Side-chain replacements in a minibinder against a NurA domain-containing protein

Our target was a NurA domain-containing protein from Campylobacterota.

Target sequence: MQDRYVADVGDFGKFQLFRYLFNENESPMFGKELSQIWFMHDGEGEVNNDGRHIDYFERMMGSDEYLETSLMDLLMRNKREVEELEKLKLLKHARFYYEKVPKALEDRYLWLNQALMFSSRSQVVAVAPDNGMALRCQRSERSFEFLTLSSHYTQKVYPHKYIFADEVSYFYRLPYLEVCIVYQHLGRCFPHDEQIESLLEALKKEYHYVVAIKHKPYSPRAFFFLCKSQVIKESMELRLKAFENEFSDFWQLFA

Starting minibinder: MSEEERDYLFRFKLKFALNFVKSYSQIVSDAVKNGESIERVLEDFEHLVEFIEDFSKELKKYL

Every structure and every change in binding described here came from prediction, not from measurement.

The first step was Y24->V, in the binder's first helix, where the tyrosine lay against the target's M117. The variant was predicted to bind far more weakly, and the starting design stayed in place. With valine, the binder could not be placed reliably on the target, so there were no new contacts to read. A short, branched side chain probably could not cover the methionine as a broad aromatic ring did.

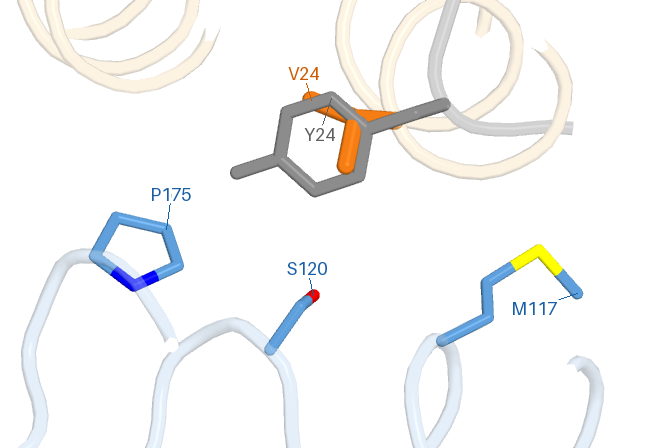
Y24->V, with the binder's old side chain in gray, its new one in orange, and the target's M117, S120 and P175 in blue. In every panel, a dashed line is a polar contact in that particular model; the discussion ignores those that don't recur across predictions.

Next came F55->Y, in the binder's second helix, which added a hydroxyl to a ring resting on the target's Y170. This ranked lower than the start and was dropped. Again the binding geometry was uncertain, so we can only guess that the hydroxyl was costly to bury without a hydrogen-bond partner.

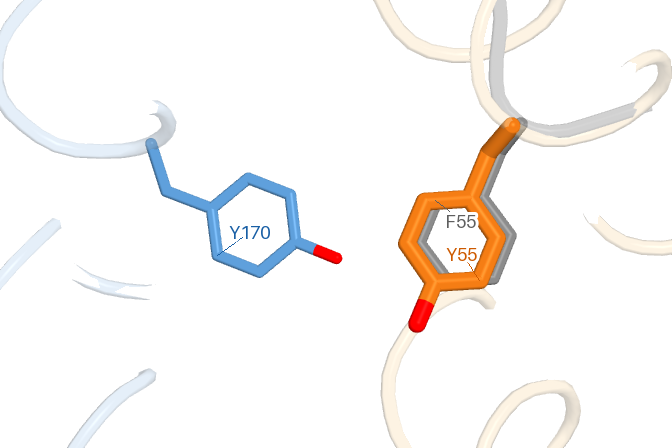
F55->Y beside the target's Y170, with the variant laid onto the earlier design's pose.

Also in the second helix, H47->Y replaced a histidine that touched the target's P175. The design was predicted to bind far more tightly and became the best design so far. The tyrosine kept that contact and also reached L174 in the same target loop. Leucine and proline offer nonpolar surface, which the larger, less polar ring likely covered better.

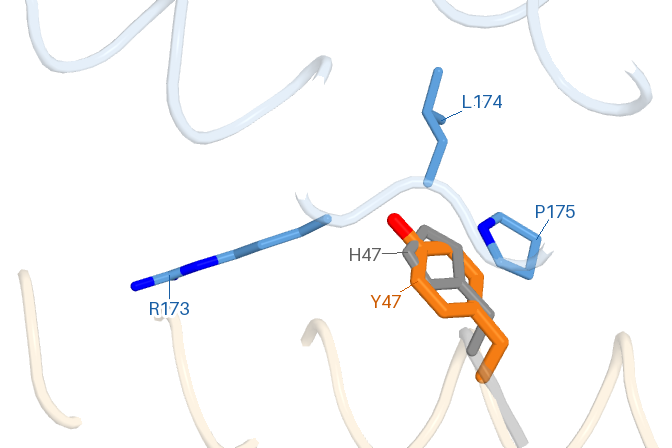
H47->Y with the target's R173, L174 and P175.

With Y47 carried forward, D54->L changed a second-helix aspartate that only grazed the target's R173, although the two had formed a salt bridge in the starting design. The replacement ranked worse, so aspartate stayed. Leucine did settle against the arginine, but that nonpolar contact apparently did not make up for removing a negative charge near a positive one.

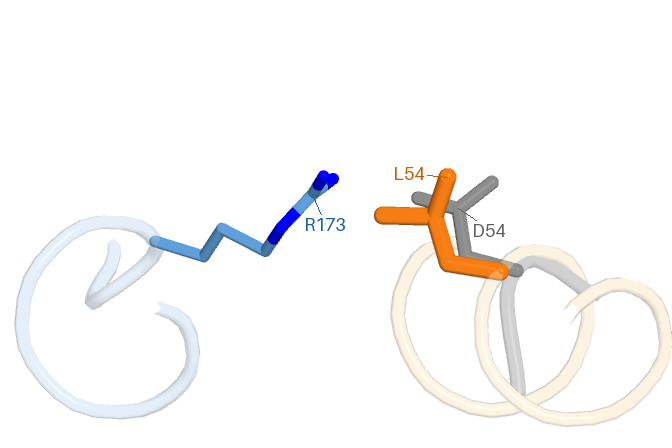
D54->L next to the target's R173.

Back in the first helix, F16->I replaced a phenylalanine nestled among the target's Y109, L112, N113, L116 and Y170. This variant ranked far lower than the best design so far and was set aside. No dependable model of the complex emerged. Isoleucine is hydrophobic too, but it is shorter and branches close to the backbone, so it probably could not fill the space the flat ring had occupied.

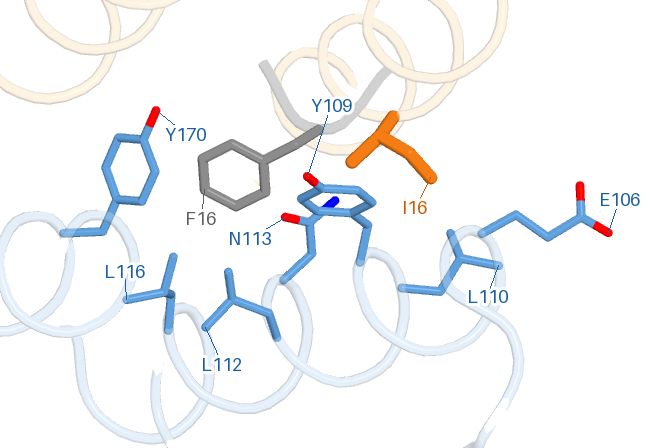
F16->I among the target's E106, Y109, L110, L112, N113, L116 and Y170.

The step F51->M changed a second-helix residue that had no consistent contact with the target. The result ranked far higher, and M51 joined Y47 in the best design so far. The methionine now lay against the target's Y170. A flexible chain can bend toward a surface that a rigid ring misses, and sulfur sits well against aromatic rings, either of which could explain the gain.

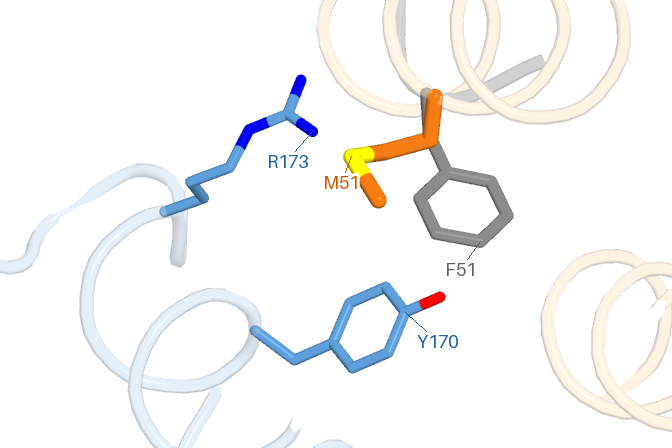
F51->M with the target's Y170 and R173.

Then I27->T put a smaller, polar side chain in the first helix, where isoleucine had leaned on the target's M117. It was predicted to bind more weakly and was not kept. Threonine made only glancing contact with the target's M117, S120 and R121, which suggested that the methionine had lost some useful hydrophobic cover.

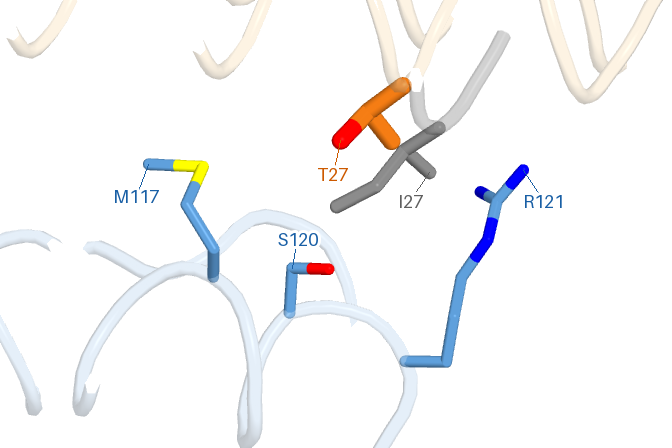
I27->T near the target's M117, S120 and R121.

D54->E returned to the binder's aspartate, which in the best design so far both lay against the target's R173 and formed a salt bridge with it. The two designs ranked about the same, and D54 remained. Glutamate preserved both interactions, while the binder's E58 gained a hydrogen bond and close contact with the target's Y170. Taken with the leucine result, this suggested that negative charge mattered more here than side-chain length.

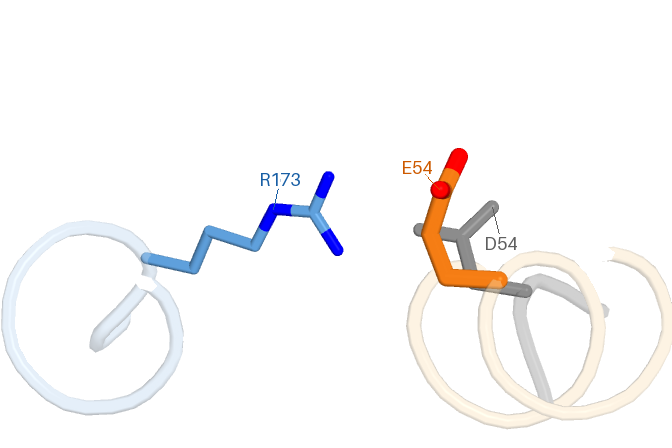
D54->E next to the target's R173.

In the first helix, S23->M replaced a serine that hydrogen-bonded to the target's N113 and touched its M117. Predicted binding was essentially unchanged, so serine stayed. Methionine gave up the hydrogen bond but stretched across the target's N113, Q114 and M117. Meanwhile, N113 found hydrogen bonds with the binder's N19 and the backbone of its F16, along with a contact from its F20. The gains and the loss may simply have cancelled.

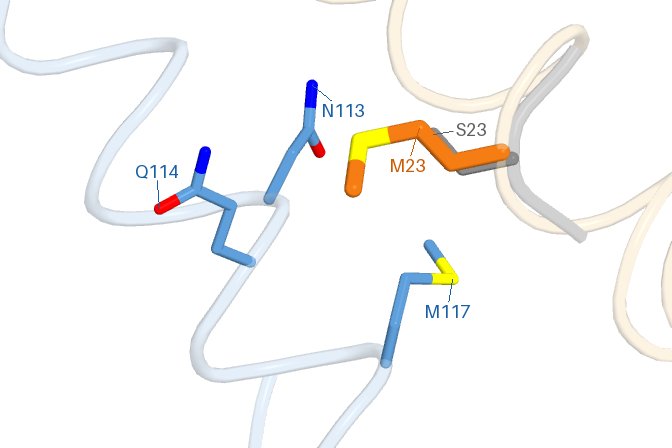
S23->M with the target's N113, Q114 and M117.

Y47->H put histidine back in the second helix, now with M51 present, where the tyrosine lay along the target's R173, L174 and P175. This ranked far worse, and tyrosine was retained. Histidine still touched L174 and P175 and made a hydrogen bond to the backbone of R173. The binder's D44 also gained contact with the target's Y176, and the binder's E50 formed a salt bridge with the target's R173. Those contacts hardly explained so large a drop, but both comparisons at this position agreed, perhaps because the larger ring buried more of the loop.

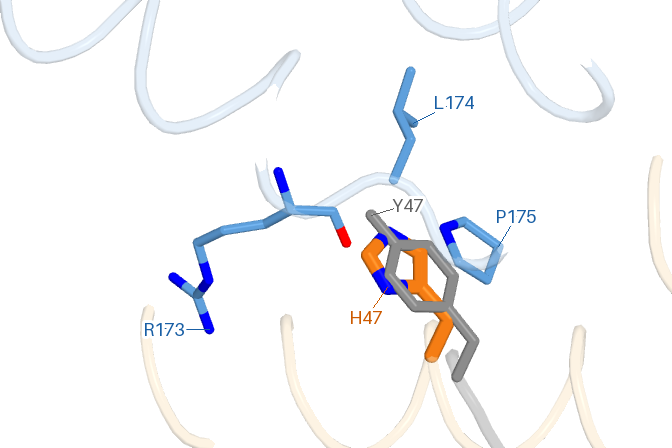
Y47->H with the target's R173, L174 and P175.

With Y24->R, the first-helix tyrosine on the target's M117 became a long, positively charged residue. The variant was predicted to bind far more weakly and went no further. Arginine still reached M117, and the salt bridge between the binder's E50 and the target's R173 appeared here too. Reach alone was evidently not enough, and a flexible, charged chain was probably a poor substitute for a ring on this nonpolar patch.

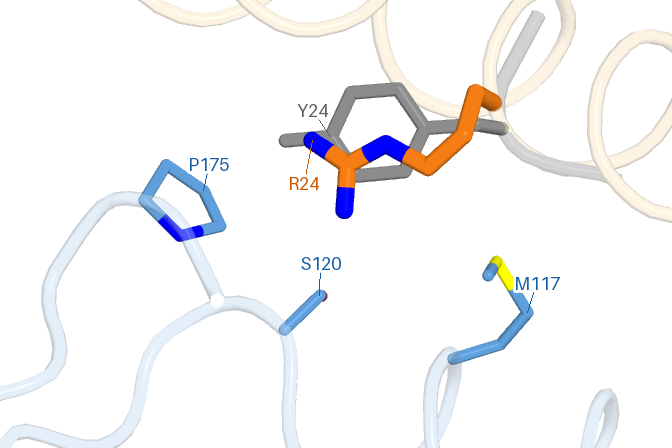
Y24->R near the target's M117, S120 and P175.

The next step, F16->M, changed the first-helix phenylalanine, which at this point touched the target's Y109, L112, N113 and Y170. It ranked worse, and phenylalanine was kept. Methionine held on to the two tyrosines but no longer met L112 or N113. Its slender chain seemed to fill only part of the space available to the ring.

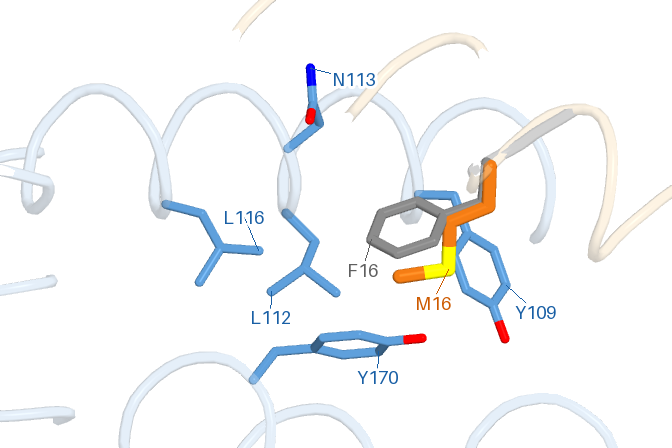
F16->M among the target's Y109, L112, N113, L116 and Y170.

Further along that helix, Y24->H put a smaller, more polar ring in place of the tyrosine resting on the target's M117. It ranked far lower, leaving Y24 in place. Histidine only brushed the methionine, and the binder's F20 lost its own contact there. The hydrogen bond from the binder's S23 to the target's N113 also went, as did the packing of the binder's D54 against the target's R173, although new contacts formed with the target's N113 and Y176. Together, valine, arginine and histidine pointed to a need for a large, mostly nonpolar ring.

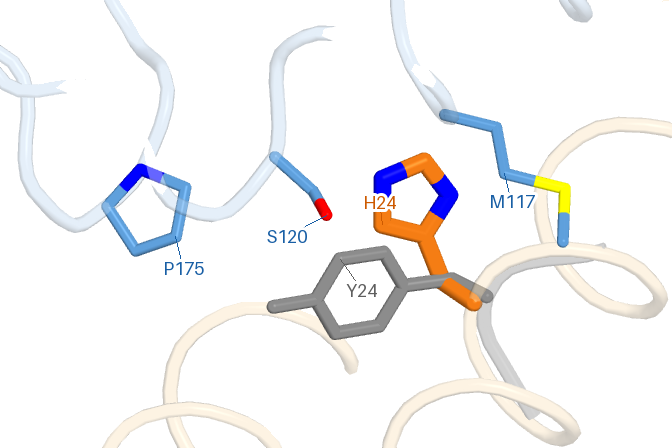
Y24->H near the target's M117, S120 and P175.

Near the start of the first helix, Y8->K replaced a tyrosine that only skimmed the target's E106. This variant was predicted to bind more tightly, and K8 joined Y47 and M51 in the best design so far. The lysine itself made no lasting contact with the target, but the binder's K13 now lay on the target's Y109, and the binder's K13 and E58 both hydrogen-bonded to the target's Y170. The benefit may therefore have been indirect, or may have reflected a longer-range attraction to the negative charge of E106.

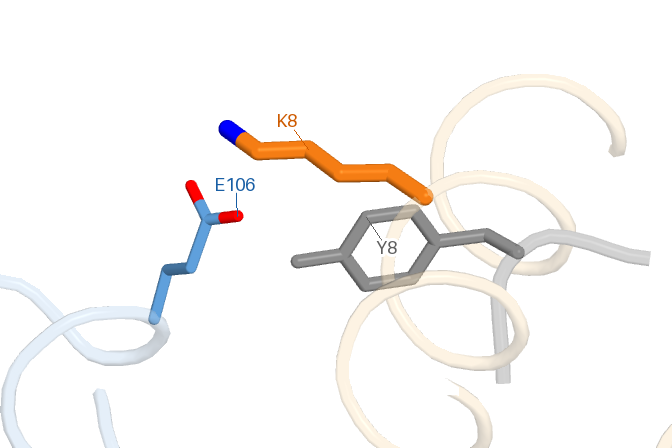
Y8->K near the target's E106.

F16->W then placed a larger ring system where the binder's phenylalanine met the target's Y109, L112, N113, L116 and Y170. The replacement ranked lower and was not carried forward. Tryptophan added a hydrogen bond to Y170 but lost touch with L116. The contacts that the binder's K13 and E58 had just gained also disappeared, while others formed at the target's R121 and Y176. The extra bulk probably disturbed the local fit, and alongside isoleucine and methionine it suggested a site closely matched to phenylalanine.

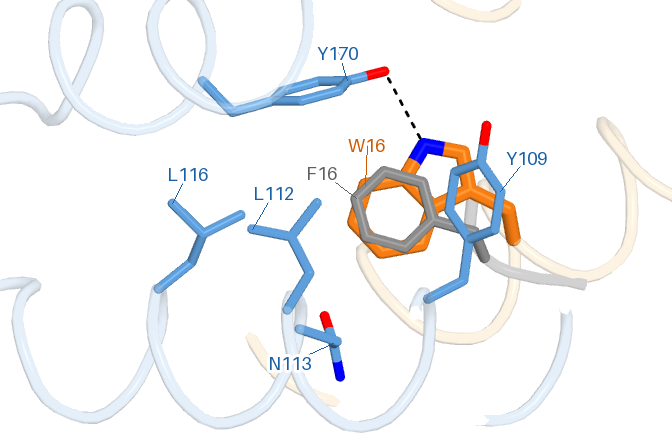
F16->W among the target's Y109, L112, N113, L116 and Y170.

In the second helix, R40->I changed an arginine that rested on the target's Y176 and sat close to another positive charge, the target's R121. The ranking hardly moved, and arginine stayed. Isoleucine made only faint contact with either residue. Elsewhere, the binder's E50 formed a salt bridge with the target's R173, and the binder's F16 lost contact with the target's L116. Any relief from charge repulsion may have been offset by the lost packing.

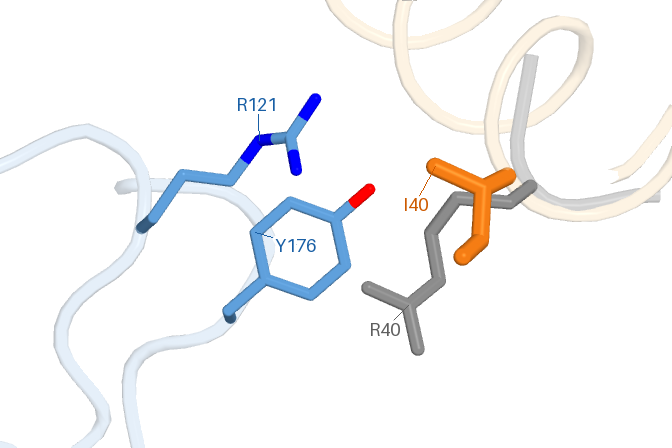
R40->I with the target's R121 and Y176.

The best design overall carried Y8->K, H47->Y and F51->M. It ranked far higher than the start, and its interface was modelled with confidence.

Final minibinder: MSEEERDKLFRFKLKFALNFVKSYSQIVSDAVKNGESIERVLEDFEYLVEMIEDFSKELKKYL

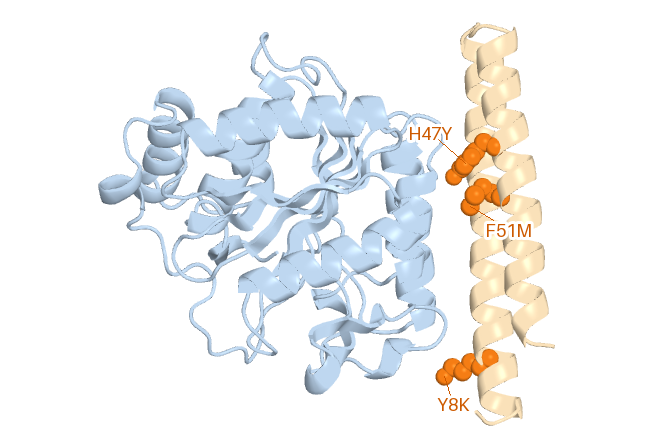
The whole final complex, with the target in pale blue, the binder in pale orange, and the side chains that differ from the start as orange spheres.

So what does this target want from a binder? On the binder's first helix, the predictions favored aromatic and hydrophobic side chains along the helical surface running from the target's Y109 to its M117. Binder position 16 preferred phenylalanine to branched, flexible or bulkier alternatives. Against the target's M117, binder position 24 did best with tyrosine, and position 27 with isoleucine. The binder's F12 and F20 also lined this face, though neither was varied. At the edge, lysine ranked above tyrosine at position 8.

On the binder's second helix, the predictions favored tyrosine at 47 over the target's R173, L174 and P175, methionine at 51 and phenylalanine at 55 against the target's Y170, and either acidic residue at 54 opposite the target's R173. Binder positions 23 and 40 each tolerated the one replacement tried. The choices to avoid, by these predictions, were a smaller or charged residue at 24, a small polar one at 27, histidine at 47, loss of the negative charge at 54, an added hydroxyl at 55, and a change in size or shape at 16.